Client: How does a small protein grip a surface made largely of aromatic rings, short aliphatic side chains and glycines, with little charge to pair with? The target is a bacterial CULT domain-containing protein.

Its sequence is: MRVCRHGIARQQWCLDGAAAERGSADAAAARERGARERPRALLCAACRQRVTATNARVERGGQHEHLCTNPHGFAYHIGCFAAAPGCVAAGAAERGFSWFPGYAWQIAVCRGCWAHLGWRFGAGGDRFHGLILNRLVEEEGPGDSAGD

The starting minibinder, 67 residues long, is: MNKVRILSIIPLPPDLKTGAPRLYVVYQVEDERGRKTNQWVIVRGSTDEDAVRELAKHLKRIGIEVQ

Co-folded model of the target and the binder:
């Protein structure tokens, strides 16, 4: 049985589903292509340190997002990322209670404020970060749309 | 005298051999010249109060005098 449960295989978490339609369908399509072509930063929710980017998302354990529970019953909704240069992985690597079979884990904190953001996982030459998604915010686009 | 501030208290899985609860405590030491260094220590405990108490013991043991 996997440590993480399903219920995380649905929507992009970094897109809140708010669709601001701005004129014609051509304009909307151009905006969408621009967003897909330019990675957006994912920032620490506490201090806005740049942690990773939308183009660093990867799948591990068959999916990008996982709902994982530690032995104390705390649930973390994590996303897997190939790189997280805004994190510091600290402490010795441990294998006990790892959510990803064969991977050791280290605590990963924000390099700007040292808030807990997740874990760095390693197995042989493969490494990835499992980052707690509600502790990240996607940088806002240039749409400071003044509604008035 | 040094100033110490706790930055994070992170619950860890229990010790594999003893089952004891563990906390990963991230703290900052500011020396008399204003230089700040971030450090961590793993302590036994399960509450914020445990982290504070155990960090204080750790700092005394390693010779960091705190205001």
């Amino acid at each position: 049985m996997r440590v993480c449960r399903h219920g995380i295989a649905r929507q992009q978490w970094c897109l809140d589903g708010a669709a601001a339609e701005r004129g014609s369908a051509d304009a909307a399509a151009a905006r969408e292509r621009g967003a897909r072509e330019r990675p957006r930063a994912l920032l620490c929710a506490a201090c806005r340190q740049r942690v990773t980017a939308t183009n660093a998302r990867v799948e591990r354990g068959g999916q990008h997002e996982h709902l994982c529970t530690n032995p104390h019953g705390f649930a973390y909704h994590i996303g897997c990322f190939a790189a997280a240069p805004g994190c510091v992985a600290a402490g010795a690597a441990e294998r006990g209670f790892s959510w990803f079979p064969g991977y050791a884990w280290q605590i990963a904190v924000c390099r700007g404020c040292w808030a807990h953001l997740g874990w760095r996982f390693g197995a042989g030459g493969d490494r990835f970060h499992g980052l707690i998604l509600n502790r990240l915010v996607e940088e806002e686009g240039p749409g400071d749309s003044a509604g008035d | 005298m040094n100033k110490v501030r706790i930055l994070s208290i992170i619950p860890l899985p229990p010790d594999l051999k003893t089952g004891a609860p563990r906390l990963y405590v991230v703290y900052q030491v500011e020396d008399e010249r204003g230089r700040k260094t971030n450090q961590w220590v793993i302590v036994r405990g399960s509450t914020d109060e445990d982290a504070v108490r155990e960090l204080a013991k750790h700092l005394k043991r390693i010779g960091i005098e705190v205001q």

Consultant: Such a site poses a problem of shape: nonpolar surfaces must fit closely without stranding polar groups away from water. Every structure here, and every gain, loss or lack of change, is computed rather than measured.

Client: In the starting binder's loop, Pro13 rests on target Pro71, Phe97 and Trp105, and Leu16 on target Gly96 and Phe97. Does P13M/L16F sacrifice binding strength?

Consultant: Yes, predicted strength falls sharply. The mutant has no reliable placement on the target. Losing proline's rigidity or crowding Phe97 with a larger ring could each be responsible.

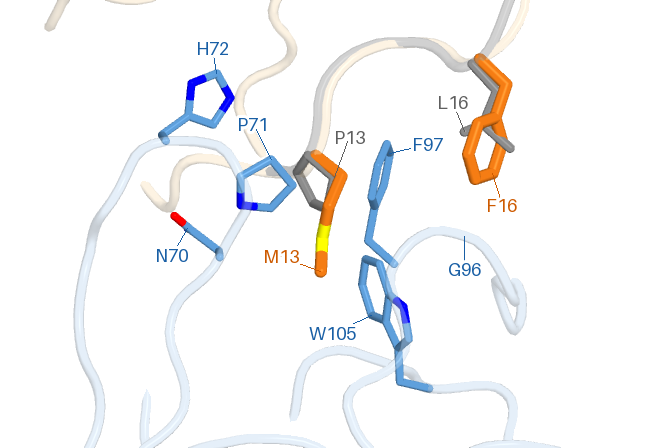
P13M/L16F beside target Pro71, Gly96, Phe97 and Trp105, with old side chains gray, new ones orange and target residues blue. Here and below, any dashes link polar atoms that lie close in one sampled model; a bond that most other predictions lack is treated as absent in the text.

Client: Binder Leu12 touches target Trp105 and Ile107, and its backbone hydrogen-bonds to target His72. Binder Arg22 forms a salt bridge with target Glu94. Does L12M/R22K tend to improve or spoil binding?

Consultant: It tends to spoil predicted binding, and the complex becomes uncertain. Although hydrophobicity and charge are kept, leucine's branched shape or arginine's broad charged tip may matter.

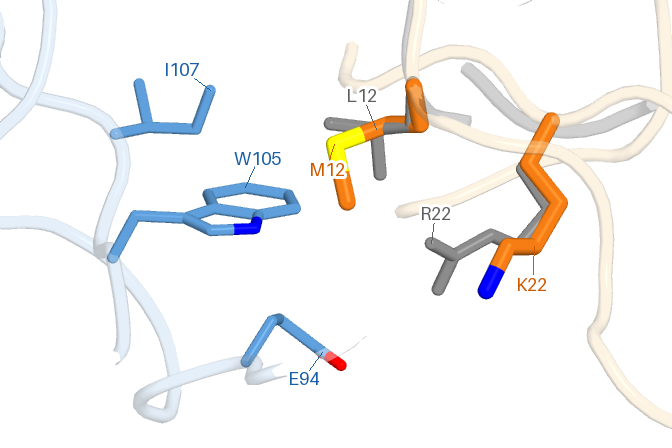
L12M/R22K with target Glu94, Trp105 and Ile107.

Client: Binder Pro14 lies against target Pro71, His72 and Phe97. Estimate whether P14Q improves, impairs or maintains binding.

Consultant: It likely impairs it, and no dependable arrangement emerges. Proline probably both stiffens the loop and offers a compact nonpolar face to these rings, which flexible, polar glutamine cannot.

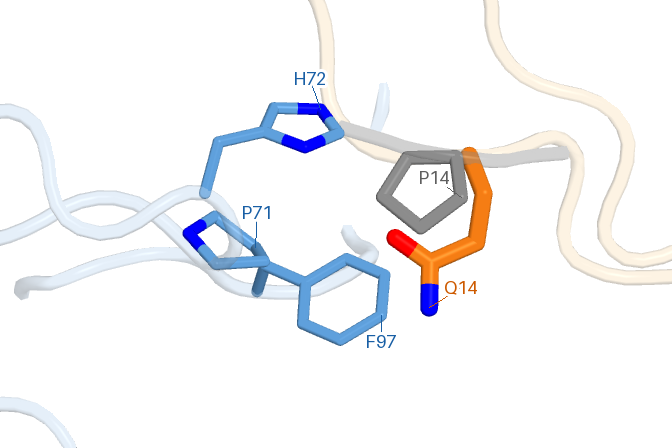
P14Q among target Pro71, His72 and Phe97.

Client: On the binder's second strand, Tyr24 contacts target Ile107. On the third, Arg44 has no lasting target contact. Does Y24F/R44K cost binding strength?

Consultant: No, predicted strength improves greatly, and this becomes the running best. Phe24 touches target Ala90 as well as Ile107, while Lys44 makes no lasting contact either. Shedding a hydroxyl plausibly suits this nonpolar patch, though neither swap appears alone.

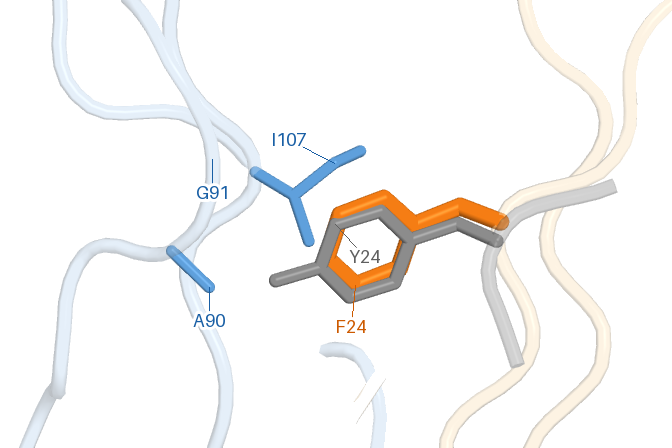
Y24F near target Ala90, Gly91 and Ile107.

Client: On the binder's first strand, Ser8 hydrogen-bonds to the backbone of target Trp114, and Ile10 sits against target Ile107 and His116. Does S8V/I10T tend to help or hurt?

Consultant: It is predicted to hurt badly, leaving no trustworthy docking position. Valine has no hydroxyl for hydrogen bonding, and threonine is smaller and more polar than isoleucine, so both contacts may suffer.

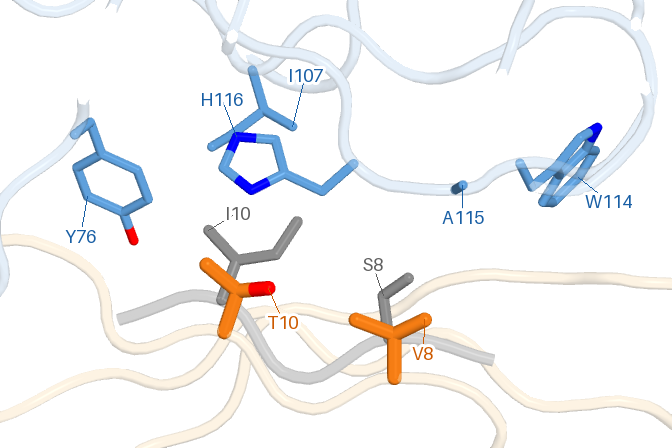
S8V/I10T with target Ile107, Trp114 and His116.

Client: Binder Val26, on the second strand, leans on target Trp114. Estimate the effect of V26A.

Consultant: It likely improves binding, and joins Y24F/R44K in the running best. Ala26 still touches Trp114, and binder Leu7 now reaches that ring too. The smaller side chain seems to let the tryptophan settle against more of the binder's sheet.

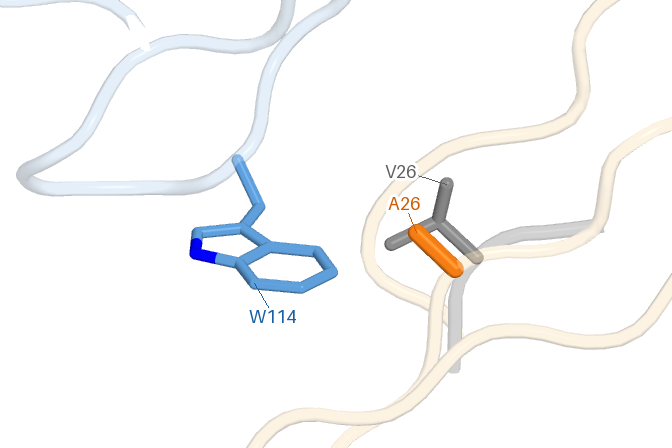
V26A next to target Trp114.

Client: Besides that Leu7 contact, binder Gln39 on the third strand grazes target Trp114. Does L7Y/Q39M sacrifice strength?

Consultant: Yes, the predicted loss is large. Tyr7 touches target Cys113 as well as Trp114, and Met39 remains marginal. Tyrosine may be too bulky here despite its added contact, although methionine could contribute.

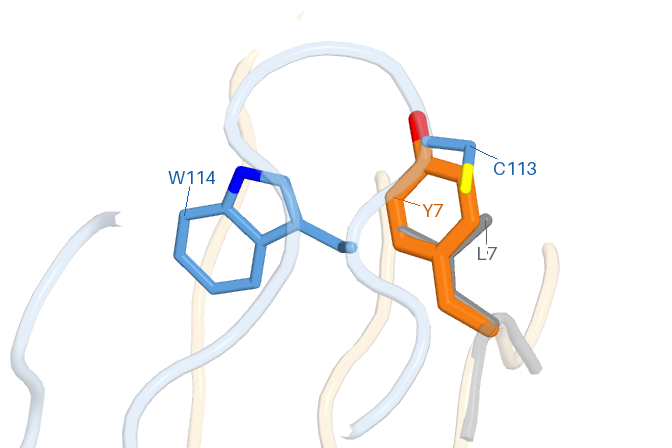
L7Y beside target Cys113 and Trp114.

Client: Binder Ser8 bonds to target Trp114's backbone, and binder Asn38 lies against that same residue. Would S8D/N38Q tend to improve or spoil binding?

Consultant: It tends to spoil it in the predictions. Asp8 hydrogen-bonds to the backbone of target His116 instead, while Gln38 keeps touching Trp114. The redirected bond, the cost of partly burying a charge, or the longer amide might explain it.

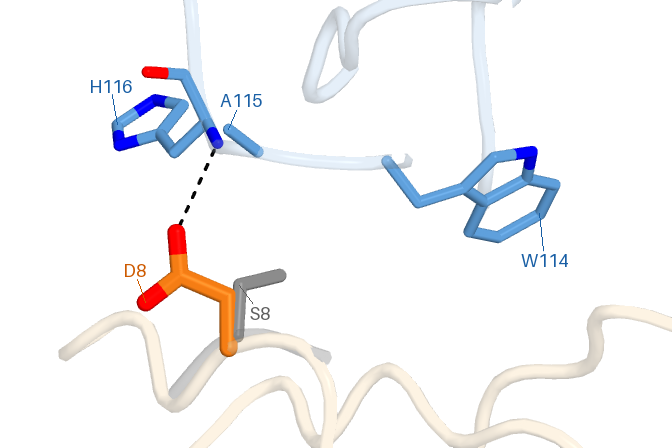
S8D along target Trp114, Ala115 and His116.

Client: Binder Leu7 rests on target Trp114, which Gln39 only brushes. Estimate whether L7P/Q39M improves, impairs or maintains binding.

Consultant: It likely impairs it. Pro7 still meets Trp114 and Met39 gains a backbone hydrogen bond to it, but binder Pro14 loses target Pro71. Proline fits strands poorly and may shift the binder, though Q39M, shared by both position 7 mutants, is not cleared.

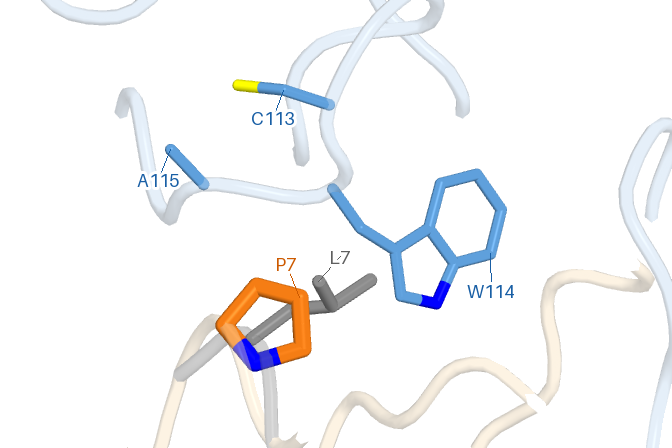
L7P near target Cys113, Trp114 and Ala115, with the old binder overlaid on the new pose.

Client: Binder Ile10 contacts target Ile107 and His116, with Gln39 at the fringe of target Trp114. Does I10R/Q39L give up strength?

Consultant: Yes, predicted strength drops steeply, and the binder's placement becomes doubtful. I suspect the long, charged arginine, which poorly suits a hydrophobic neighbor like Ile107, but the swaps cannot be separated.

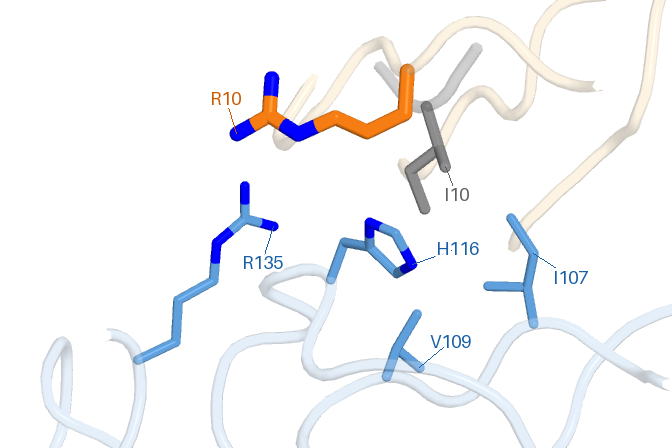
I10R with target Ile107, Val109, His116 and Arg135.

Client: Take Ile10, against those same two residues, with binder Pro14, which now touches target Pro71 and Phe97. Does I10F/P14K tend to strengthen or weaken binding?

Consultant: It is predicted to weaken it greatly. Phe10 keeps both contacts and adds target Tyr76, but Lys14 loses Pro71 and scarcely reaches Phe97. As with P14Q, removing proline probably loosens the loop's grip, and the bulkier Phe10 may add strain.

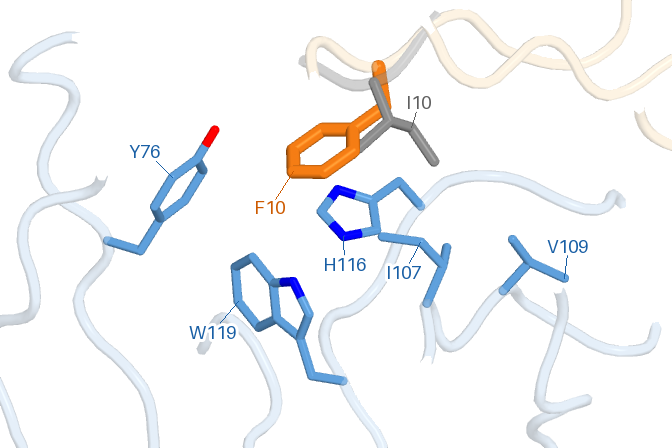
I10F among target Tyr76, Ile107 and His116.

Client: Binder Asn2, in a loop at the start of the chain, makes no persistent target contact. Estimate what N2H does.

Consultant: It likely maintains binding, and is not carried forward. His2 also stays clear of the target, presumably why it matters so little.

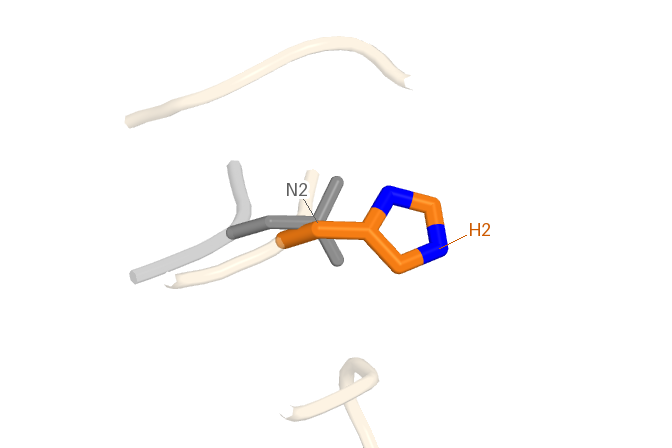
N2H, with no target residue close enough to draw.

Client: Binder Arg22, on the second strand, pairs with target Glu94. Does R22Y sacrifice strength?

Consultant: Yes, predicted strength falls a long way. The salt bridge disappears and Tyr22 finds no stable partner. This lone swap suggests that the charge pair matters, while the earlier lysine mutant leaves open whether any positive charge would do.

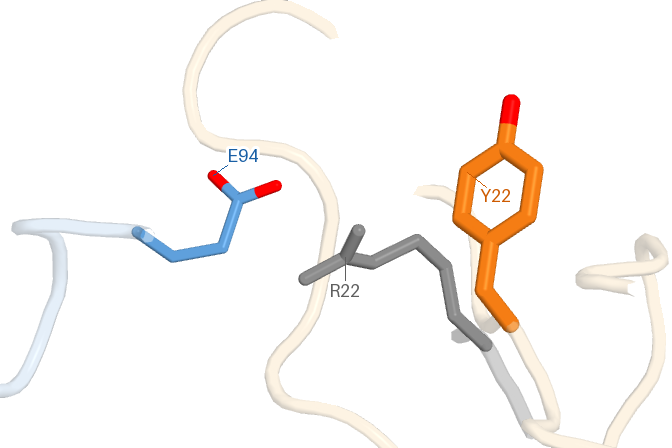
R22Y opposite target Glu94.

Client: Binder Leu7 touches target Trp114, and binder Trp40, on the third strand, spans target Gly91 and Trp114. Does L7Y/W40Y tend to improve or spoil binding?

Consultant: It tends to spoil predicted binding severely. Tyr7 again adds target Cys113, while Tyr40 touches target Ala90 and Gly91 but loses Trp114. The smaller ring may be unable to bridge both patches, but L7Y appears in another large loss, so the cost of W40Y itself is unclear.

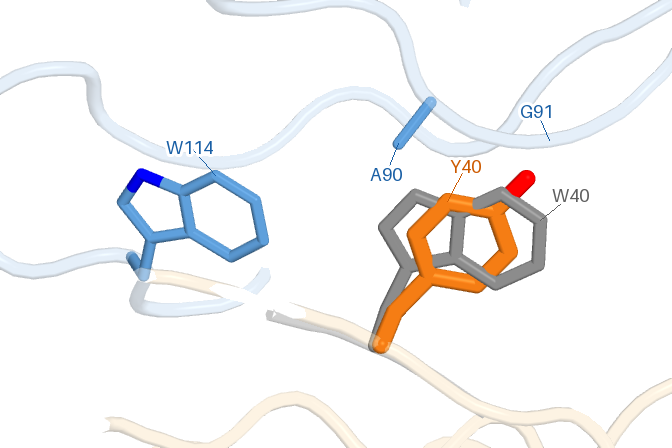
W40Y near target Ala90, Gly91 and Trp114.

Client: Binder Gln39 only skims target Trp114. Estimate whether Q39N improves, impairs or maintains binding.

Consultant: It likely maintains it, so the running best stands. Asn39 is just as peripheral, and shortening an amide that hardly engages the target probably changes little.

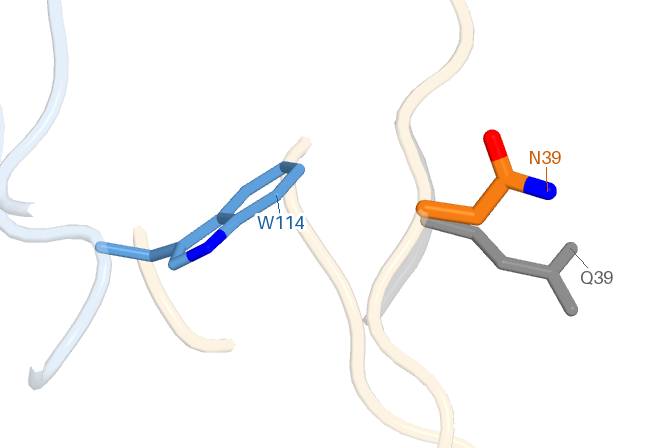
Q39N beside target Trp114.

Client: Binder Phe24 covers target Ala90 and Ile107, and Gln39 makes its faint contact with target Trp114. Does F24L/Q39R sacrifice strength?

Consultant: No, predicted strength improves, and both swaps enter the running best. Leu24 keeps Ala90 and Ile107, and Arg39 still only brushes Trp114. The contacts do not explain the gain or assign it to either swap, but they suggest position 24 needs no aromatic ring.

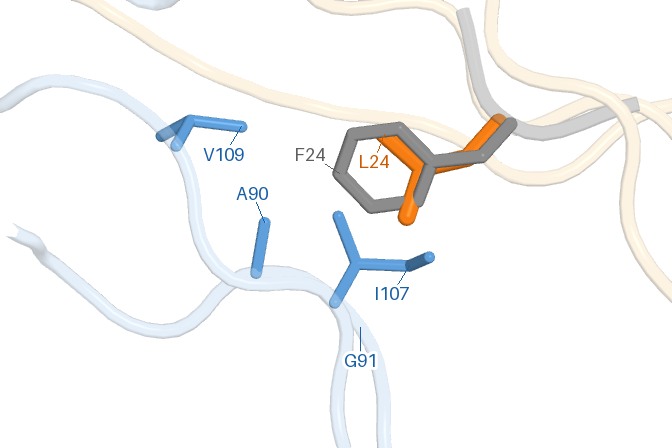
F24L with target Ala90, Gly91, Ile107 and Val109.

Client: Which design is best overall?

Consultant: That one, carrying Y24L/V26A/Q39R/R44K relative to the start. It is predicted to bind far better, with a confidently modelled interface.

Its sequence is: MNKVRILSIIPLPPDLKTGAPRLLVAYQVEDERGRKTNRWVIVKGSTDEDAVRELAKHLKRIGIEVQ

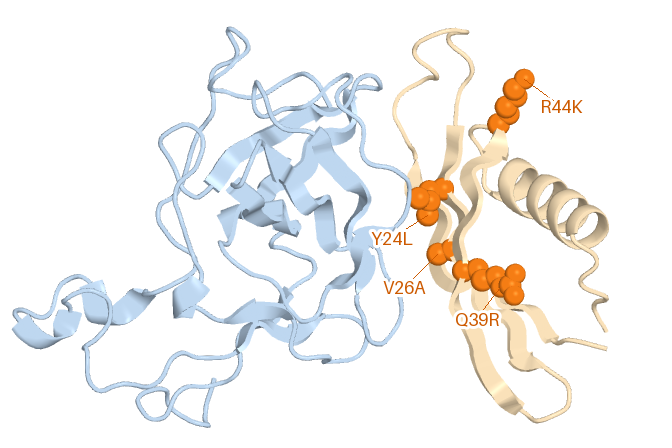
The final complex, with the target pale blue, the binder pale orange and side chains that differ from the start as orange spheres.

Client: So what does this target want from a binder?

Consultant: The predictions favor close nonpolar packing supported by two polar contacts. Around target Trp114, they favor binder Leu7, a small Ala26, Asn38, and a broad Trp40 that also covers target Ala90 and Gly91. Around target Ile107, they favor aliphatic side chains at binder positions 10, 12 and 24. Binder Pro13, Pro14 and Leu16 fit the target's Pro71, Phe97 and Trp105 region. The polar contacts are binder Ser8 to target Trp114's backbone and binder Arg22 to target Glu94.

They disfavor replacing the loop prolines, disturbing either polar contact, placing polar or charged groups at binder position 10, and putting tyrosine or proline at position 7. Support is firmest for Ala26, Pro14 and Arg22, where single swaps isolate the effect; the rest relies on contacts and paired swaps. Binder positions 2 and 39 look more forgiving. Larger rings that merely add a neighbor bring no predicted advantage in these mutants, so aim for fit over bulk.